The target is an HNH endonuclease domain-containing protein, and the binder is a 93-residue minibinder.

Target sequence: MALLKQCSYRGCRKILRDNVKFCDYHQARFELEEKERYKEYQDRRLKDKEKKKQQQFYNSDSWKRVREAVVSDYLGIDIYEYYTTGRIVQGETVHHIIELKDNWSCRLDINNLIYLTERNHRKIHAIYDKSNKDKRIMQDKLFKIINKFQNDFII
Starting binder sequence: PSKEEKIELAKKYVEIAAEMIRRYEEEQGRPVKDSDSQHFYDVLGEIKKDMRESGIRISLLKLRMLLEGIRRLAIGEITYEEFYEVLLEILLN

The predicted pose of the binder on its target:
Amino acid sequence: MALLKQCSYRGCRKILRDNVKFCDYHQARFELEEKERYKEYQDRRLKDKEKKKQQQFYNSDSWKRVREAVVSDYLGIDIYEYYTTGRIVQGETVHHIIELKDNWSCRLDINNLIYLTERNHRKIHAIYDKSNKDKRIMQDKLFKIINKFQNDFII
Amino acid sequence: PSKEEKIELAKKYVEIAAEMIRRYEEEQGRPVKDSDSQHFYDVLGEIKKDMRESGIRISLLKLRMLLEGIRRLAIGEITYEEFYEVLLEILLN
Repeated sequence: MALLKQCSYRGCRKILRDNVKFCDYHQARFELEEKERYKEYQDRRLKDKEKKKQQQFYNSDSWKRVREAVVSDYLGIDIYEYYTTGRIVQGETVHHIIELKDNWSCRLDINNLIYLTERNHRKIHAIYDKSNKDKRIMQDKLFKIINKFQNDFII
Repeated sequence: PSKEEKIELAKKYVEIAAEMIRRYEEEQGRPVKDSDSQHFYDVLGEIKKDMRESGIRISLLKLRMLLEGIRRLAIGEITYEEFYEVLLEILLN
């Protein structure tokens, strides 16, 4: 004796005779929704993995030592601020000019690192986010600023 | 700048630092602490601005010496006379 079952999709009232969970329409929709949910899960997992990798890097002794060297090399000064406004302000964070996600091999390269205030760090990231062209232009500017500082202050 | 002009600049920079430290302590209602890092950079910036305007260019090592001298002066580790000697070392050598 076969029991009649209602489609299990929320709000659907279609009656089903076979041992199936959804009507044809909601079966297709369910499969699409499951594919989208799985993609979202995979994207979240990859993002979490990348975040964990970066977090482990920033906690590493190698990073702490390089960070200290960078801060010392710039006397704790935000040199982007210095060359754009003439003001000497204390920095707060070390910025990877070529980002970790774009080239992991440069993560400890002192020539890829610049000391900045959080305000300038956020400003530069906002410029990076505008376009790849704007990002490249800002990266070239930051490398030029590093070179200018080294030339202006080398003994 | 001549040696004599650099000596006068050293005196000027002691006075700049002294006035900025005095004003900061008045505004904060307390002595300068070692944690007041931006204050040291503010004093450095004012002196460096005058150095540029006066035709003085110093190395990174000397800029480091100046920042450290400002910090030590501001927190009371060295006297104004000792800071003056740091400035003479920076400007005359």

The structures described here are models, and each effect comes from comparing how well a structure predictor rates the interfaces before and after a change, so nothing has been measured in the laboratory.

The first mutant combines E25K on helix 1 with L61E on helix 3 of the binder. It ranks higher than the starting design, and both mutations are carried forward. Neither Glu25 nor Leu61 has a steady contact with the target, and neither do their replacements, Lys25 and Glu61. The contacts therefore don't explain the gain. One possibility is that a charged side chain suits position 61 better than a greasy one if the site faces water, but the two mutations are tested together and neither can claim the credit.

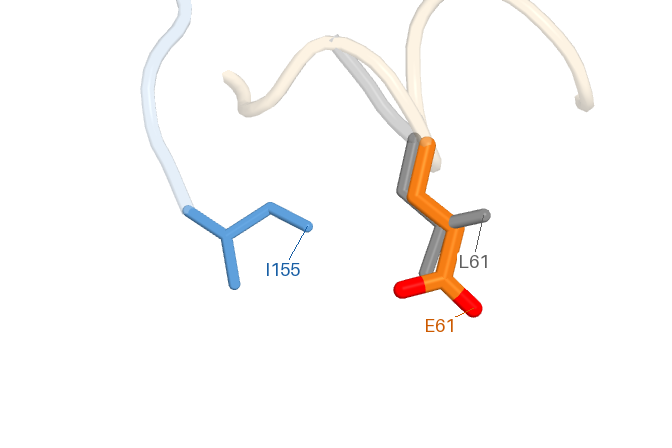
Close-up of L61E, with the old side chain in gray, the new one in orange and the target's Ile155 in blue. Here and below, any dashes link polar atoms that lie close in one sampled model; the text counts only contacts that most of the models share.

Next come K48R on helix 2 and L63K on helix 3. This mutant is predicted to bind far worse, so the best design so far stands. Before the change, Lys48 lies against the target's Ile88 and Phe153, while Leu63 nestles against the target's Leu75 and Phe153. Afterwards the model no longer places the binder with any confidence, so there are no new contacts to read. A likely problem is the charge that L63K puts among hydrophobic side chains, though the pairing leaves K48R under suspicion too.

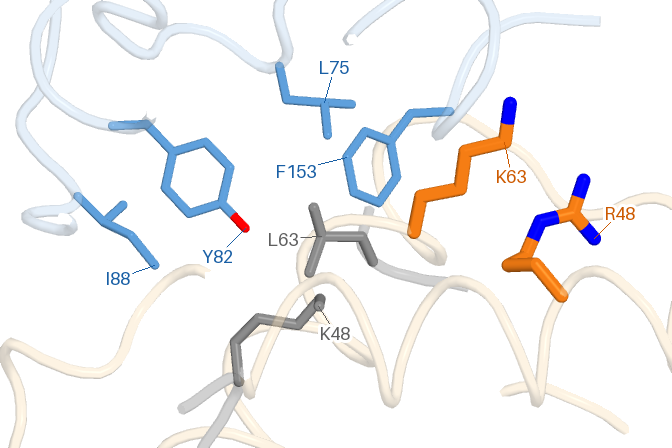
Close-up of K48R and L63K, with the target's Leu75, Tyr82, Ile88 and Phe153.

The following mutant carries P1M at the start of the chain and R57K in a loop. Its predicted affinity rises, and both mutations are kept. Residue 1 has no steady target contact in either form. The side chain of Arg57 hydrogen-bonds to the backbone of the target's Asp152, whereas Lys57 only grazes Asn151, Asp152 and Ile155. Elsewhere, the binder's Leu60 gains a contact with the target's Ile154. Losing a hydrogen bond would not be expected to help, so the contacts at position 57 don't account for the result, and the credit stays with the pair.

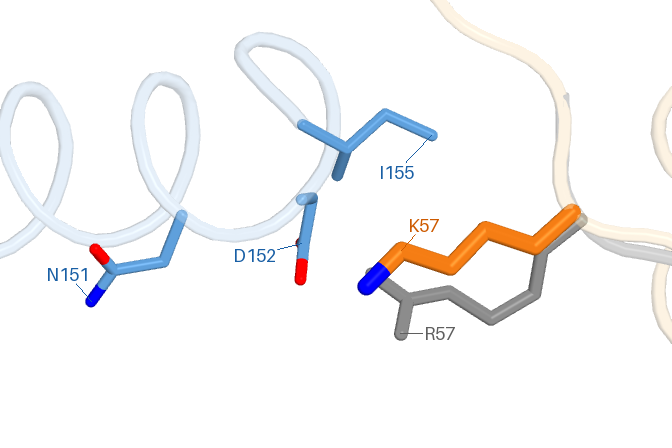
Close-up of R57K, with the target's Asn151, Asp152 and Ile155.

I58L, in the same loop, is now paired with R64H on helix 3. The mutant ranks far lower and is set aside. In the best design so far, Ile58 makes only marginal contact with the target's Asp152, Phe153 and Ile155. Arg64 does more: its side chain hydrogen-bonds to the backbone of the target's Ser72 and lies along Leu75. With both residues changed, the binder has no reliably predicted placement. The shorter histidine may be unable to replace arginine's combination of reach and polarity, but I58L is not cleared.

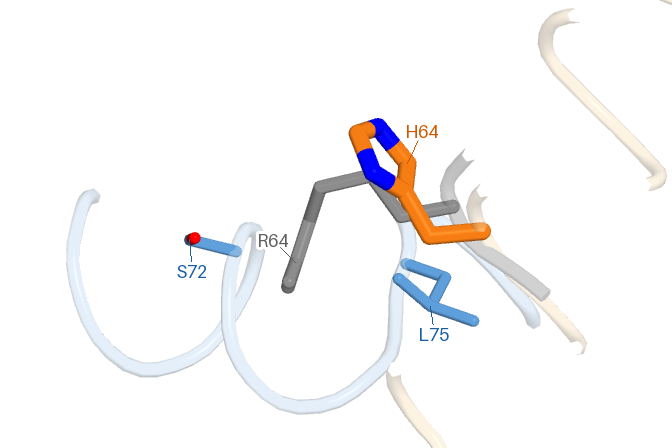
Close-up of R64H, with the target's Ser72 and Leu75.

K48F is made alone, on helix 2. The mutant is predicted to bind better, and Phe48 joins the best design so far. Lys48 rests against the target's Ile88 and Phe153; Phe48 keeps Phe153 and trades Ile88 for Tyr82. Nearby, the binder's Leu60 picks up the target's Leu75 and lets go of Ile154. The probable reason is that a hydrophobic side chain suits these aromatic neighbors better than a charged one.

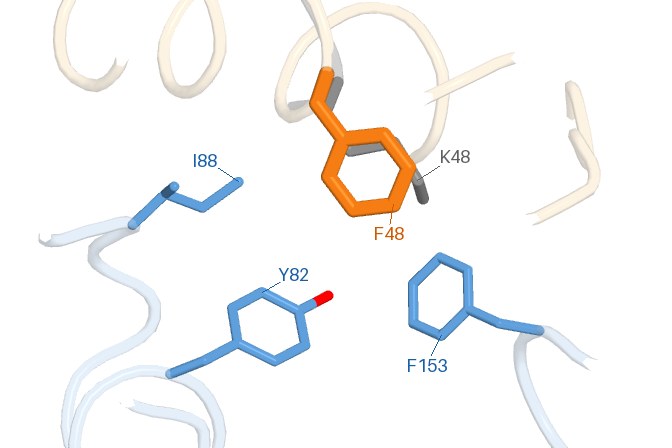
Close-up of K48F, with the target's Tyr82, Ile88 and Phe153.

Two positions on helix 3 change together in the next mutant, L63A and L67F. Predicted affinity falls sharply, and neither mutation is kept. Ala63 still meets the target's Leu75 and Phe153, as Leu63 does, but with a much smaller side chain. Leu67 touches Leu75, while Phe67 has no steady contact. The disturbance spreads: Phe48 swaps the target's Tyr82 for Leu75, and Ser37 loses its hydrogen bond to Gln90, although Lys57 gains one to the backbone of Asn151. Lost hydrophobic bulk at position 63 is a reasonable suspect, but L67F may share the blame.

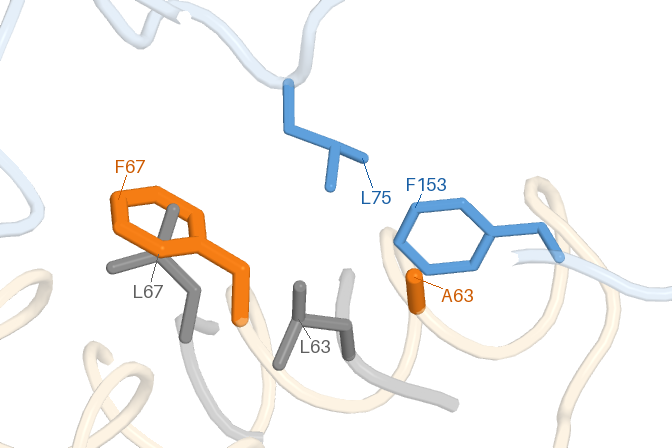
Close-up of L63A and L67F, with the target's Leu75 and Phe153.

L44M on helix 2 is tried with L60N on helix 3. This mutant ranks far lower, and the best design so far is unchanged. Met44 sits more firmly against the target's Ile88 than Leu44 does. Asn60 gains a side-chain hydrogen bond to the backbone of the target's Asp73, and it keeps both Leu75 and the backbone-to-backbone hydrogen bond with Phe153, but it loses Phe149. The binder's Asp42 also gains a salt bridge with the target's Arg87, while Phe48 loses Tyr82 and Leu67 loses Leu75. The new polar contacts evidently don't make up for the damage, which may stem from placing a polar side chain in a greasy pocket.

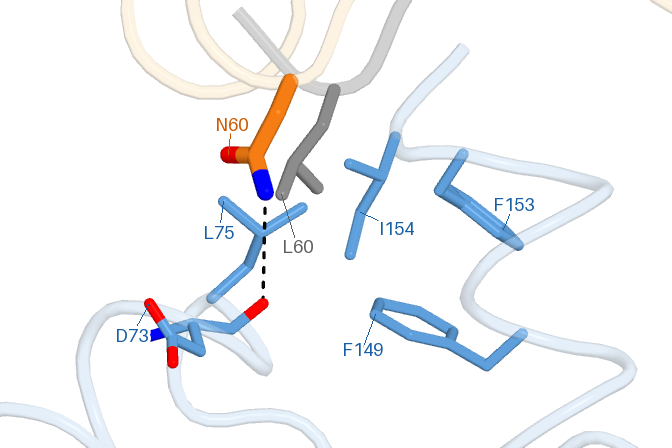
Close-up of L60N, with the target's Asp73, Leu75, Phe149, Phe153 and Ile154.

The next pair is D42M on helix 2 and L63F on helix 3. The mutant is predicted to bind far worse and goes no further. Asp42 only brushes the target's Ile88, and Met42 has no steady contact. Phe63 actually reaches more of the target than Leu63: it holds Leu75 and Phe153 and adds Ile77 and Ile88. Its neighbors pay, however, as Gln38 loses Val89, Tyr41 loses Ile88 and Leu67 loses Leu75. The larger ring probably crowds them, though D42M could also contribute.

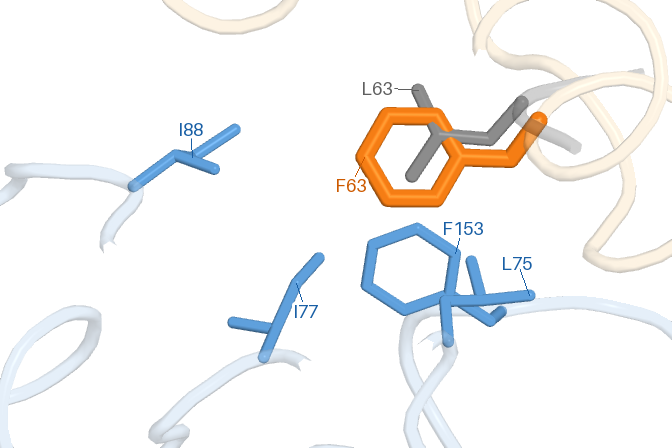
Close-up of L63F, with the target's Leu75, Ile77, Ile88 and Phe153.

F48V and L63A come next, on helices 2 and 3. The mutant ranks lower, and both mutations are dropped. Phe48 lies against the target's Tyr82 and Phe153, and Leu63 against Leu75 and Phe153. In the mutant, Val48 and Ala63 both settle on Ile155 instead. Two smaller side chains probably can't fill the space, and the test doesn't separate them.

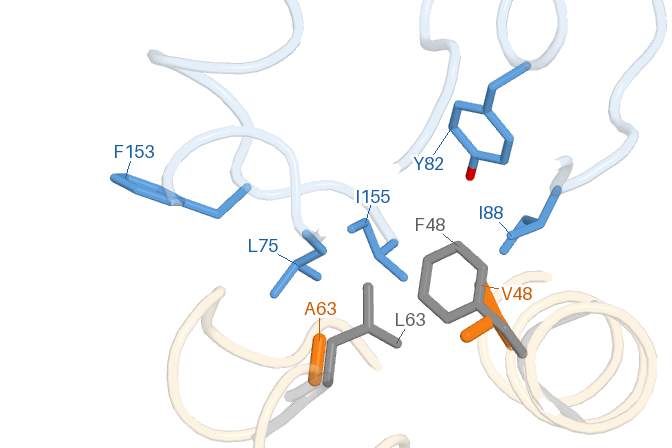
Close-up of F48V and L63A, with the target's Leu75, Tyr82, Ile88, Phe153 and Ile155.

S59T is a single mutation in the loop before helix 3. It leaves the ranking about the same, and Ser59 is retained. Ser59 has slight contact with the target's Phe153 and Ile155, and Thr59 has slight contact with Phe153 alone. With so little at stake on either side, a flat result is unsurprising.

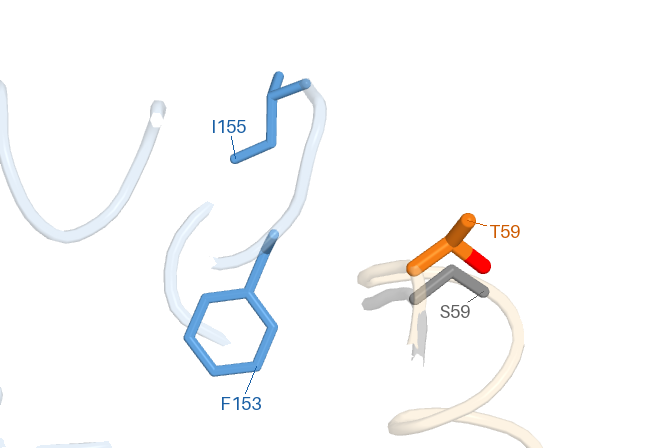
Close-up of S59T, with the target's Phe153 and Ile155.

F48L returns to position 48 on helix 2. The mutant ranks higher, and Leu48 replaces Phe48 in the best design so far. Both side chains touch the same two target residues, Tyr82 and Phe153. Around them, Leu60 regains Ile154, while Ser37 loses its hydrogen bond to Gln90 and Tyr41 loses contact with Gly76. This mixed balance doesn't explain the gain; perhaps the smaller, more flexible leucine simply fits more easily than the ring.

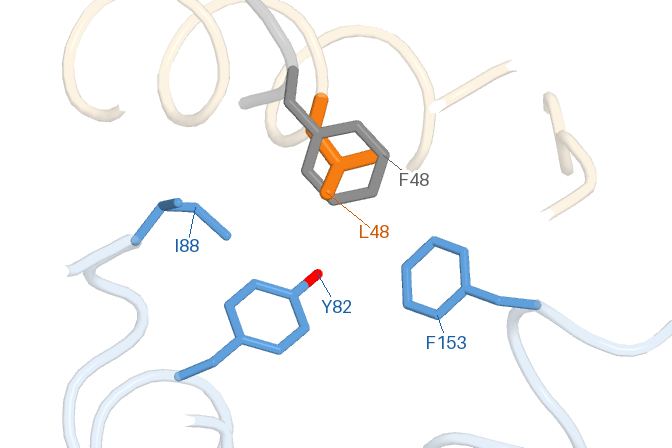
Close-up of F48L, with the target's Tyr82, Ile88 and Phe153.

L63Q changes helix 3 alone. Predicted affinity drops by a large margin, and Leu63 stays. Gln63 gains a side-chain hydrogen bond to the backbone of the target's Phe153 and still lies against that residue, but it loses Leu75. Leu48 also loses both Tyr82 and Phe153, and Leu60 loses Phe149, despite new contacts from Leu60 to Asp73 and from Arg64 to Ser72. The likely cost is a polar group in a hydrophobic setting, and here no second mutation clouds the reading.

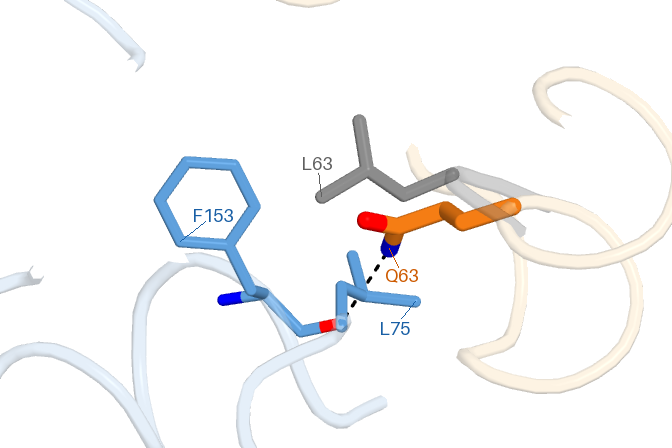
Close-up of L63Q, with the target's Leu75 and Phe153.

S59R puts a long, charged side chain in the loop. The mutant is predicted to bind about as well as the best design so far, which is left as it is. Ser59 rests against the target's Ile155, and Arg59 instead hydrogen-bonds to that residue's backbone. Ser37 and Lys57 also gain hydrogen bonds, to Gln90 and to the backbone of Asn151, and Lys57 now touches Asp152. Why these additions bring no predicted benefit is not clear from the contacts.

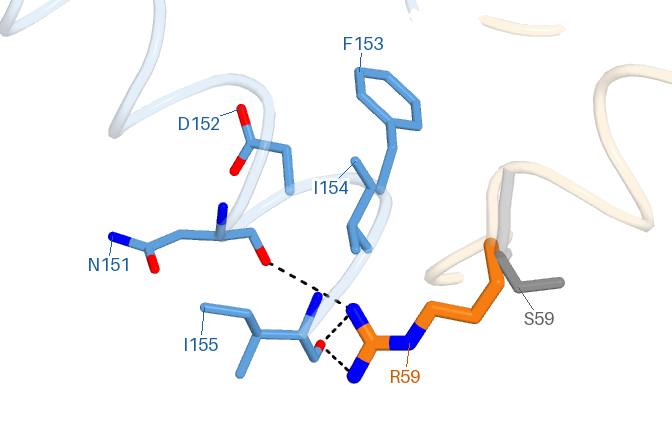
Close-up of S59R, with the target's Asn151, Asp152, Phe153, Ile154 and Ile155.

Q38E on helix 2 is combined with I58Q in the loop. The mutant ranks lower, and neither mutation is adopted. The side chain of Gln38 hydrogen-bonds to the backbone of the target's Ile88 and Gln90 and lies against Val89; Glu38 merely grazes Gln90. Position 58 is marginal in both forms. Leu48 exchanges Phe153 for Ile88 and Leu63 loses Leu75, while Ser37 and Tyr41 gain contacts with Gln90 and Gly76. A negative charge may suit this stretch of backbone less well than a neutral amide, though I58Q could play a part.

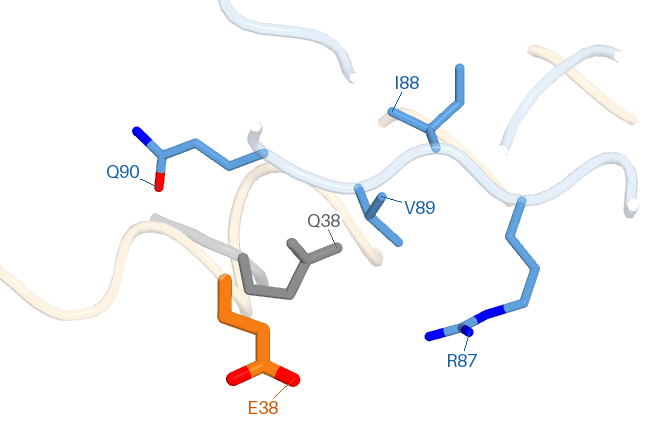
Close-up of Q38E, with the target's Arg87, Ile88, Val89 and Gln90.

Y41F, also on helix 2, removes a single hydroxyl group. The mutant is predicted to bind worse, and Tyr41 stays. Phe41 keeps the contacts with the target's Ile77, Ile88 and Gln90 but loses the side-chain hydrogen bond to the backbone of Leu75. That missing bond is the likely reason.

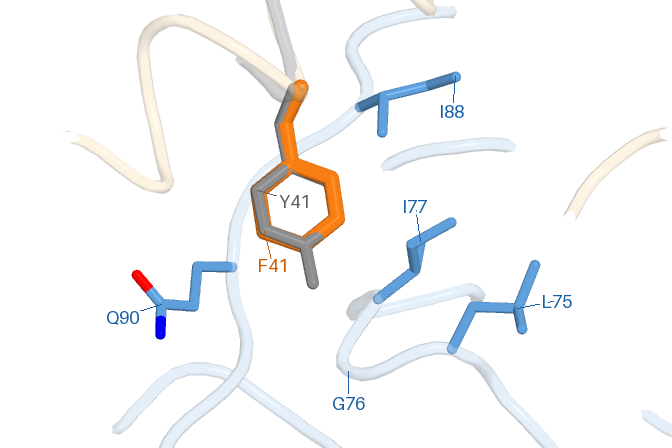
Close-up of Y41F, with the target's Leu75, Gly76, Ile77, Ile88 and Gln90.

S37E on helix 2 is tested with L60M on helix 3. The mutant ranks lower, and the best design so far keeps Ser37 and Leu60. Glu37 gains a hydrogen bond and closer contact with the target's Gln90. Met60 keeps Phe149, Phe153 and the backbone hydrogen bond with Phe153, but loses Leu75 and Ile154. Methionine probably fills this pocket less well than leucine, although S37E can't be excluded as a cause.

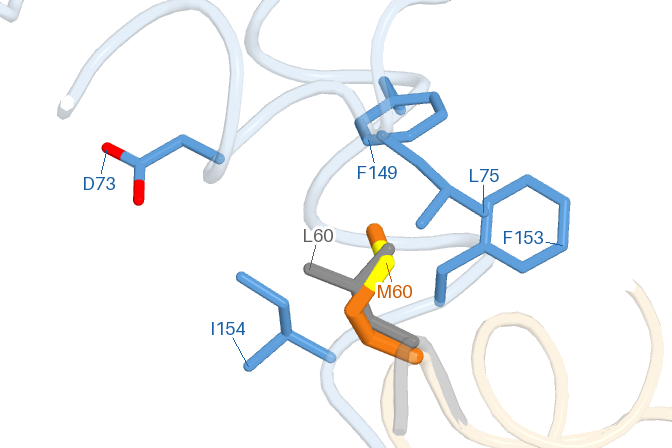
Close-up of L60M, with the target's Asp73, Leu75, Phe149, Phe153 and Ile154.

The overall best is therefore the mutant that gained Leu48. It differs from the starting design by P1M, E25K, K48L, R57K and L61E, and it ranks far higher, with a confidently predicted interface.

Final binder sequence: MSKEEKIELAKKYVEIAAEMIRRYKEEQGRPVKDSDSQHFYDVLGEILKDMRESGIKISLEKLRMLLEGIRRLAIGEITYEEFYEVLLEILLN

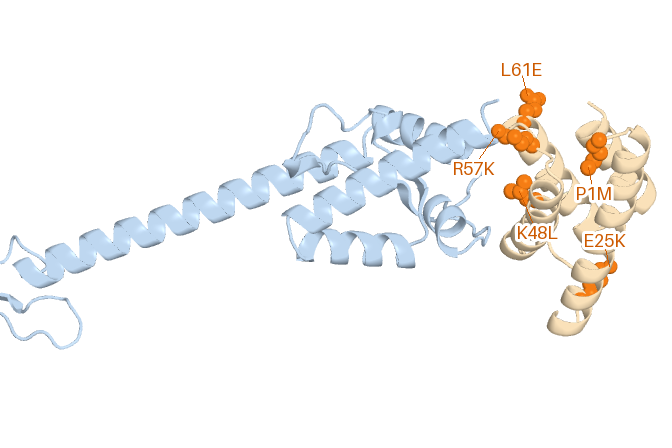
The whole final complex, with the target in pale blue, the binder in pale orange and the side chains that differ from the start as orange spheres.

What the predictions favor for this target is a greasy core framed by a few well-placed polar side chains. Leucine at position 63 meets the target's Leu75 and Phe153, and every substitute tried there, whether charged, polar, smaller or larger, ranks lower, although only glutamine is tested alone. Leucine is also preferred at position 60, with asparagine and methionine both falling in paired tests. Position 48 wants a hydrophobic side chain facing Tyr82 and Phe153: phenylalanine improves on lysine, and leucine improves on phenylalanine.

Around that core, Tyr41 needs both its ring and its hydroxyl group. Gln38 and Arg64 reach the target's backbone through their side chains, and are best kept, though their replacements are tested only in pairs. Position 59 tolerates threonine or arginine without gain. Lysine at 57 and glutamate at 61 are acceptable within winning pairs, but their individual effects remain unknown. Above all, the predictions advise against putting polar or charged groups into the leucine core, and against assuming that an extra hydrogen bond will pay for lost hydrophobic fit.